Designing a minibinder against a Streptomyces recombinase domain

The starting design is a 94-residue, three-helix minibinder that lays its second helix across a resolvase/invertase-type recombinase catalytic domain-containing protein from Streptomyces.

Target: MQRTCTDFSRRRDLADAASGRVERVRVVLYACRPDGEAGVLTELRVYATARDWVVVGELIDRTHPDSALDERPRWTRLKELVESGQAQGIVTPMRRLCGKCESERSLLDTWLAAHRAFVVTA

Starting design: GFEERMQRLFEERVREIRAAFDRIRERFGPSSEVIAAEVIVLTRLPGALRGLQSLYRQGRISEEEFVELFNEAFERALRRIREREERERRRAAA

Backbone model:
Amino acid sequence: MQRTCTDFSRRRDLADAASGRVERVRVVLYACRPDGEAGVLTELRVYATARDWVVVGELIDRTHPDSALDERPRWTRLKELVESGQAQGIVTPMRRLCGKCESERSLLDTWLAAHRAFVVTA
Amino acid sequence: GFEERMQRLFEERVREIRAAFDRIRERFGPSSEVIAAEVIVLTRLPGALRGLQSLYRQGRISEEEFVELFNEAFERALRRIREREERERRRAAA
Repeated sequence: MQRTCTDFSRRRDLADAASGRVERVRVVLYACRPDGEAGVLTELRVYATARDWVVVGELIDRTHPDSALDERPRWTRLKELVESGQAQGIVTPMRRLCGKCESERSLLDTWLAAHRAFVVTA
Repeated sequence: GFEERMQRLFEERVREIRAAFDRIRERFGPSSEVIAAEVIVLTRLPGALRGLQSLYRQGRISEEEFVELFNEAFERALRRIREREERERRRAAA
């Protein structure tokens, strides 16, 4: 009994210790807000923190959410973070990252898959 | 040695996990939720391996305990993969 109870507790403690070295998922927070309101970033940060994700960038474009990706000044920085592997995911309040153009959506999806990056709408 | 063998096994397990997620994407189409699940699983495993290696080098766990904990981490990864596949299957049926 004592050895059995001690064994379960020890194994649990060791598993916890090993898990304490687990790397965290790295994400960039991104939104298009024509008004520039930064409050949305706080909500996105809470979303990421609740999941134990590391925020490696917080980017707001003041362009319209339907604007083309190449019209968004901060999109270039977002691409740099994803393509370099610094960001593994994008956390956004937007229902879609790109405008209404289907060809742009297809290119975005292909790009995300190529870099194994995800998008989460919070 | 033992650590080299476990490193090679780990690399094989990572390849198996990537292939499993690739099959989910091939079957159900591209999905950011599947990519997120893959990133989460594959980000956590290398850290767990390094933690186990550290404990082993410190003499805090045996080879047998290492293998047991390693297999538990991999089984958790497999469960997440099966859960993701089930969710994709239900979404496709809806």

On binder helix 2, Ile35, Ala36 and Val39 gather around target Phe118, while Thr43 rests against target residues 23 to 25. Helix 1 faces target Arg116, and helix 3 forms salt bridges with target Arg10 and Arg11. All structures and binding outcomes here are predictions, with no experimental measurements behind them. Each step alters the binder and is compared with the best design so far.

1. Changing glycine 47 to tyrosine gives a design predicted to bind far worse. Gly47, on helix 2, lightly brushes target Ala18 and residues 21 to 23, and the variant cannot be placed reliably. There is probably no room for a ring where the chains pass so close.

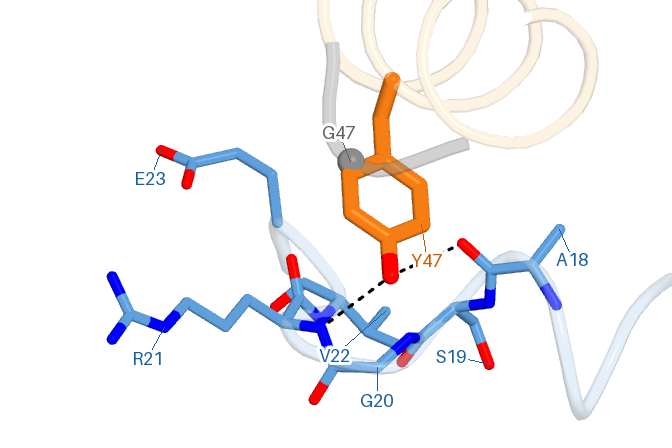
Glycine 47 (gray) to tyrosine (orange), with target residues Ala18 through Glu23 in blue. Only one of the repeated predictions is pictured each time, with dashes for its possible hydrogen bonds; the text goes by what most predictions agree on, which may be fewer bonds.

2. With valine 39 to leucine, predicted binding is far worse. Val39 nestles among target Val25, Gln88 and Phe118, whereas the leucine variant finds no convincing position. Both are hydrophobic, so the site seems to select for shape, favoring the shorter, beta-branched valine.

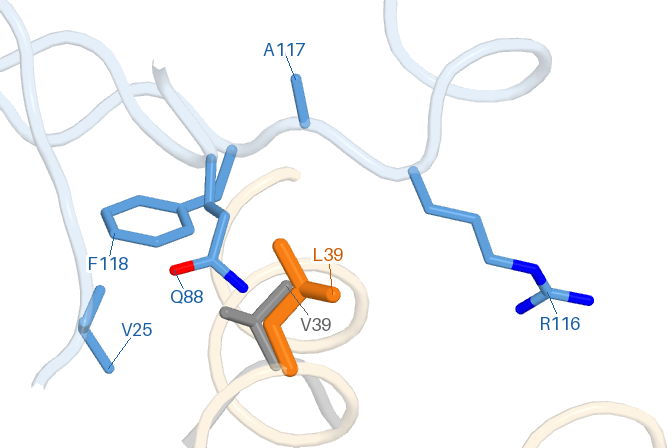
Valine 39 to leucine, overlaid on the earlier pose, with target Val25, Gln88 and Phe118.

3. Isoleucine 35 to arginine, alanine 36 to glutamate and serine 54 to glutamate are together predicted to bind better. Arg35 keeps isoleucine's contacts with target residues 116 to 118, reaches Leu112 and hydrogen bonds to the Ala117 backbone. Glu36 adds target Trp53 to its Phe118 contact, while position 54 has no lasting contact either way. Longer reach at 35 and 36 plausibly helps, though the credit cannot be divided. All three are kept.

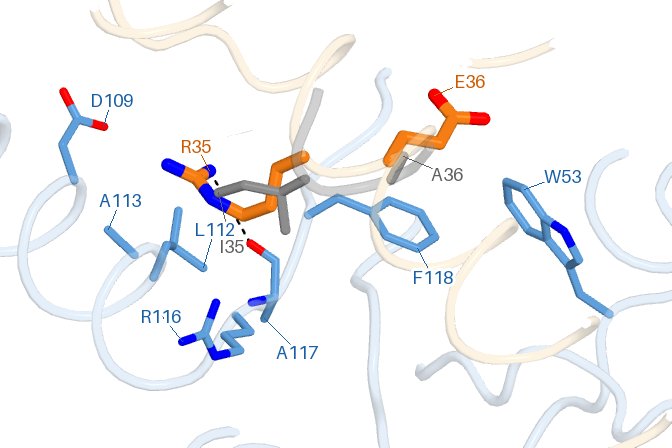
Isoleucine 35 to arginine and alanine 36 to glutamate, with target Trp53, Leu112, Ala117 and Phe118.

4. Glycine 51 to arginine leaves predicted binding about the same. The arginine reaches from helix 2 to target Ala17, where glycine had no steady partner. Binder Thr43 loses target Arg24 and binder Leu55 loses target Leu14, perhaps cancelling the gain. Gly51 stays.

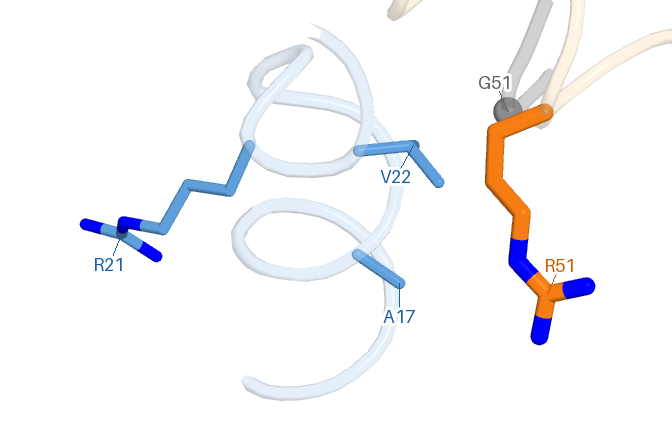
Glycine 51 to arginine, with target Ala17, Arg21 and Val22.

5. Switching leucine 55 to phenylalanine makes little predicted difference. Leu55, late in helix 2, already covers target Leu14 and Ala17. The ring adds target Asp13, but a carboxylate probably offers it little, and leucine is retained.

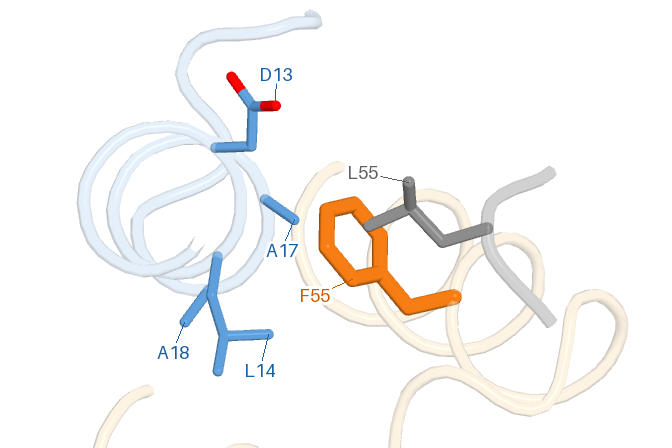
Leucine 55 to phenylalanine, with target Asp13, Leu14 and Ala17.

6. Leucine 69 to glycine is predicted to bind better and is carried forward. This helix 3 position only grazes target Leu14, and afterwards Ala18 too. Elsewhere, binder Arg44 gains target Gly20, binder Leu52 gains target Ala17, and binder Leu55 trades target Leu14 for Asp13. Glycine usually destabilizes helices, but removing bulk here may let the neighbors settle against the target.

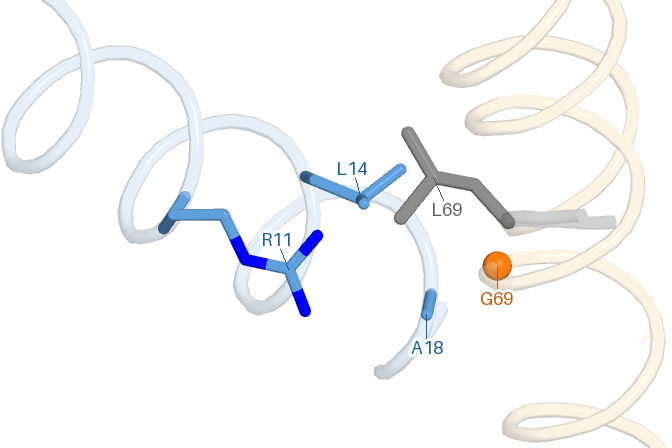
Leucine 69 to glycine, with target Arg11, Leu14 and Ala18.

7. After arginine 76 to histidine, the design is predicted to bind about as well. Arg76, on helix 3, lies against target Ser19, while histidine only skims Ala18 and Ser19. That packing seems to count for little, and Arg76 remains.

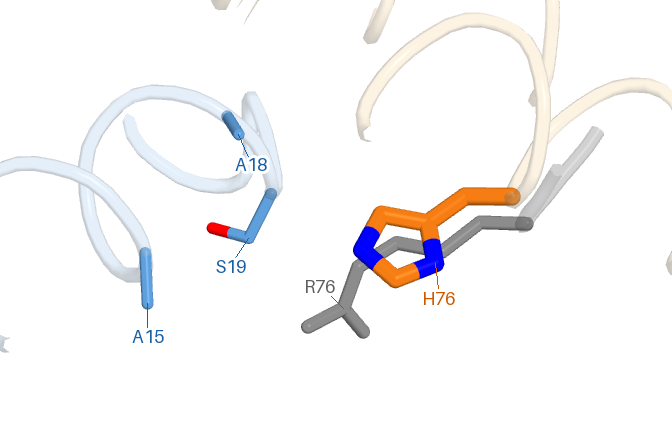
Arginine 76 to histidine, with target Ala15, Ala18 and Ser19.

8. Isoleucine 40 to phenylalanine is neutral for predicted binding. On helix 2, light contact with target Val25 and Trp53 becomes firmer contact with Val25 alone. Binder Arg44 also gains a hydrogen bond to the target Arg21 backbone and a salt bridge with target Asp52. Why these bring no benefit is unclear, and Ile40 stays.

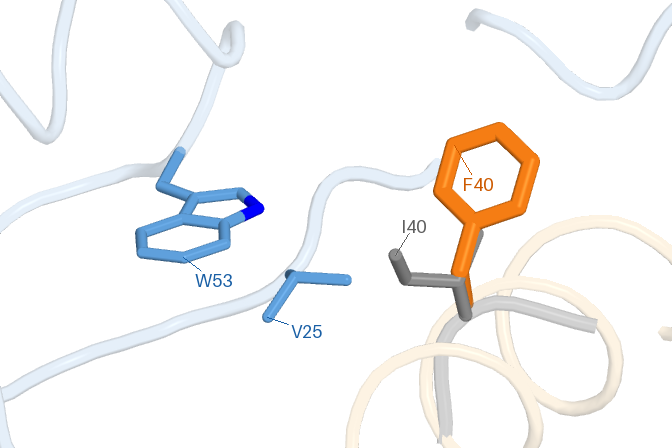
Isoleucine 40 to phenylalanine, with target Val25 and Trp53.

9. Changing arginine 60 to proline leaves predicted binding essentially unchanged. This loop residue gives up a backbone hydrogen bond to target Arg10 and a salt bridge with target Asp13, and helix 3 loses contacts too. Binder Pro60 and Ile61 now lean on target Arg10, which may compensate. Arg60 is retained.

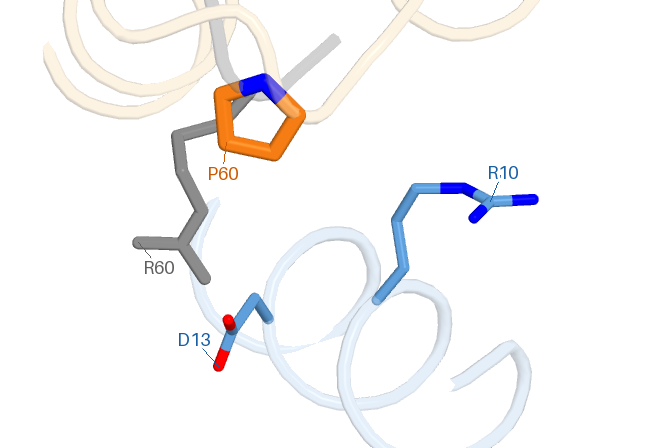
Arginine 60 to proline, with target Arg10 and Asp13.

10. Alanine 73 to isoleucine is predicted to bind far worse. Ala73, on helix 3, just reaches target Ala18, whereas isoleucine meets target Ala15 and the binder shifts. New contacts form, but binder Thr43 loses target Arg24 and binder Arg44 loses target Gly20. The added bulk probably pushes the binder out of its seat.

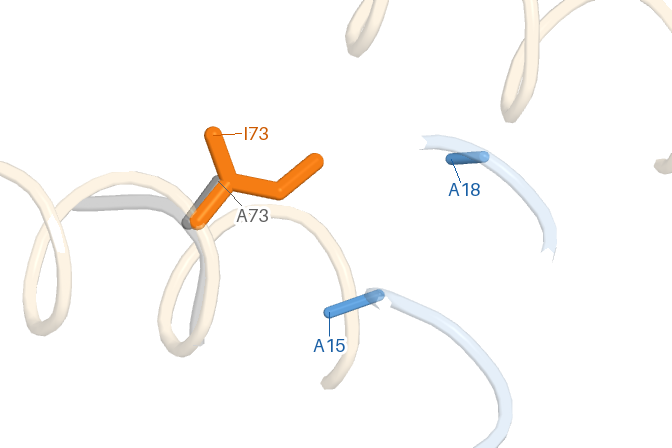
Alanine 73 to isoleucine, the old binder overlaid on the new pose, with target Ala15 and Ala18.

11. Combining arginine 35 to lysine, glutamate 36 to serine and arginine 76 to proline makes predicted binding far worse. No dependable arrangement emerges. Shorter side chains might weaken the hold around target Phe118 and Trp53, and proline might distort helix 3, but this step cannot separate those causes.

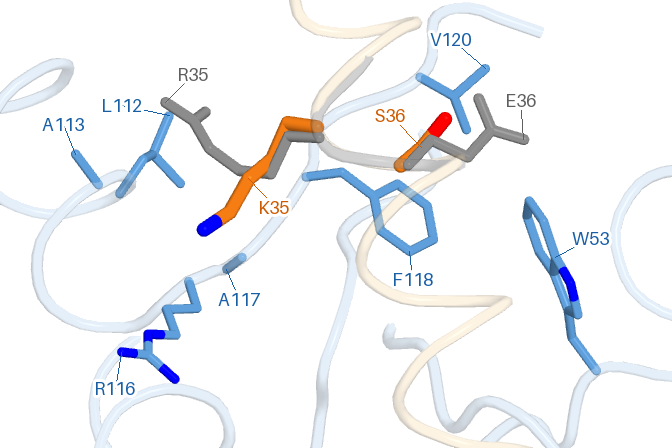
Arginine 35 to lysine and glutamate 36 to serine, overlaid on the earlier pose, with target Trp53, Ala117 and Phe118.

12. With valine 39 to serine, leucine 52 to aspartate and alanine 73 to phenylalanine, the design is predicted to bind far worse. Its placement is uncertain, and any of the three could be responsible. Serine offers less hydrophobic surface to target Val25 and Phe118, aspartate brings charge to target Ala17, and phenylalanine may crowd target Ala18.

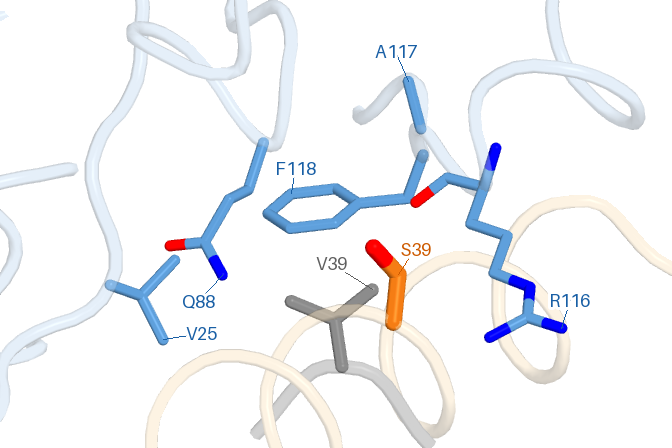
Valine 39 to serine, overlaid on the earlier pose, with target Val25, Gln88 and Phe118.

13. Arginine 35 to asparagine, arginine 44 to lysine and alanine 73 to histidine are jointly predicted to bind far worse. Asn35 keeps the backbone hydrogen bond but loses target Ala113 and Arg116. Lys44 moves from target Gly20 and Arg21 to Val22, and His73 meets target Ser19. The binder shifts, shedding contacts from its positions 48, 52 and 55. Bulk at 73 is again a suspect, though not isolated here.

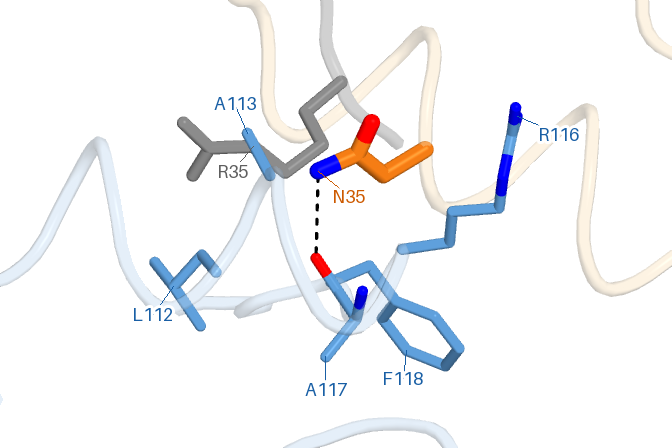
Arginine 35 to asparagine, with target Ala113, Arg116, Ala117 and Phe118.

14. Changing proline 46 to lysine yields a design predicted to bind better, and the substitution is kept. Pro46 has no steady partner, while lysine lies against target Glu23. Binder Arg18 now rests on target Arg116 and binder Arg76 hydrogen bonds to the target Ala18 backbone, though binder Arg44 and Glu72 lose contacts. Lysine may suit its acidic neighbor, and removing proline may relax helix 2.

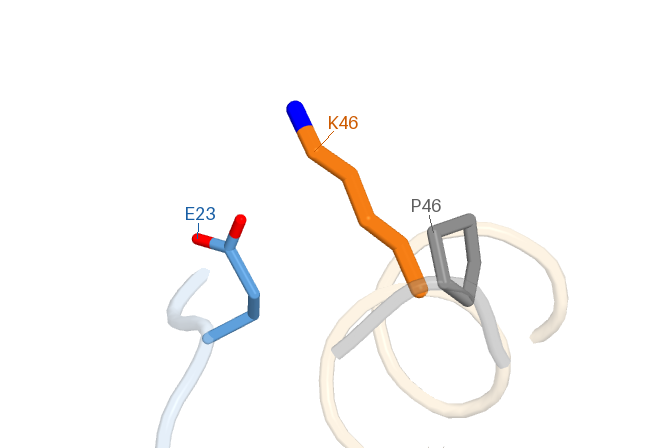
Proline 46 to lysine, with target Glu23.

15. Leucine 55 to isoleucine is predicted to bind about equally well. Both touch target Asp13 and Ala17, suggesting, with step 5, that this site accepts several hydrophobic shapes. Leu55 stays.

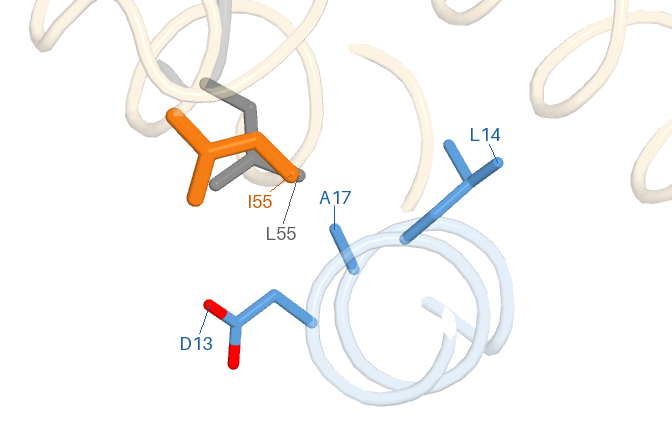
Leucine 55 to isoleucine, with target Asp13, Leu14 and Ala17.

16. With glutamate 36 to tyrosine, predicted binding is worse. Both side chains lie against target Trp53 and Phe118, so the contacts do not explain the drop. Glu36 is retained.

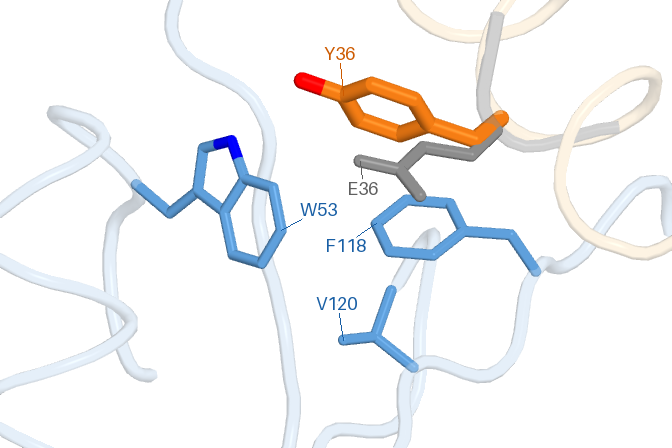
Glutamate 36 to tyrosine, with target Trp53, Phe118 and Val120.

The best design overall carries the substitutions from steps 3, 6 and 14, and is predicted to bind far better than the start, with a confidently modelled interface.

Final design: GFEERMQRLFEERVREIRAAFDRIRERFGPSSEVREAEVIVLTRLKGALRGLQELYRQGRISEEEFVEGFNEAFERALRRIREREERERRRAAA

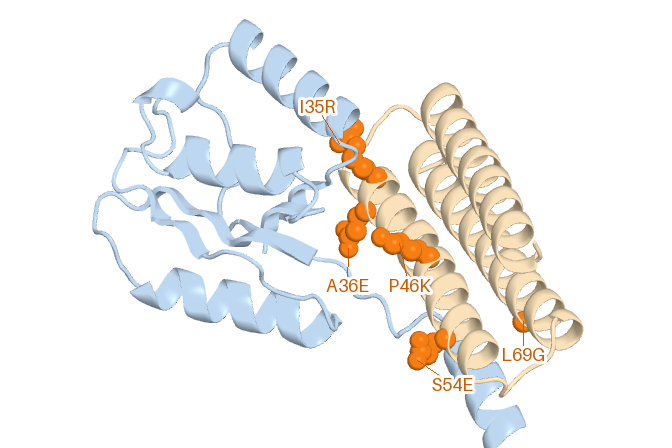
The final complex, with the target pale blue, the binder pale orange and side chains that differ from the start as orange spheres.

The predictions favor an interface carried by binder helix 2. Compact Val39 fits among target Val25, Gln88 and Phe118, flanked by hydrogen bonds from binder Ser32 to the target Val119 backbone and from binder Thr43 to target Gln88. Long, charged side chains that also pack are favored at binder positions 35, 36 and 46: arginine, glutamate and lysine, with the first two gained only as part of a group. Binder Ala48, Leu52 and Leu55 cover the target's helix from Asp13 to Ala18, and position 55 tolerates other hydrophobic residues.

The predictions also favor keeping the binder small near target Ala18, with glycine at 47 and 69 and alanine at 73. They argue against bulk at 47 or 73, leucine at 39 and tyrosine at 36, and show no gain from the larger residues tried at 40, 51 and 55.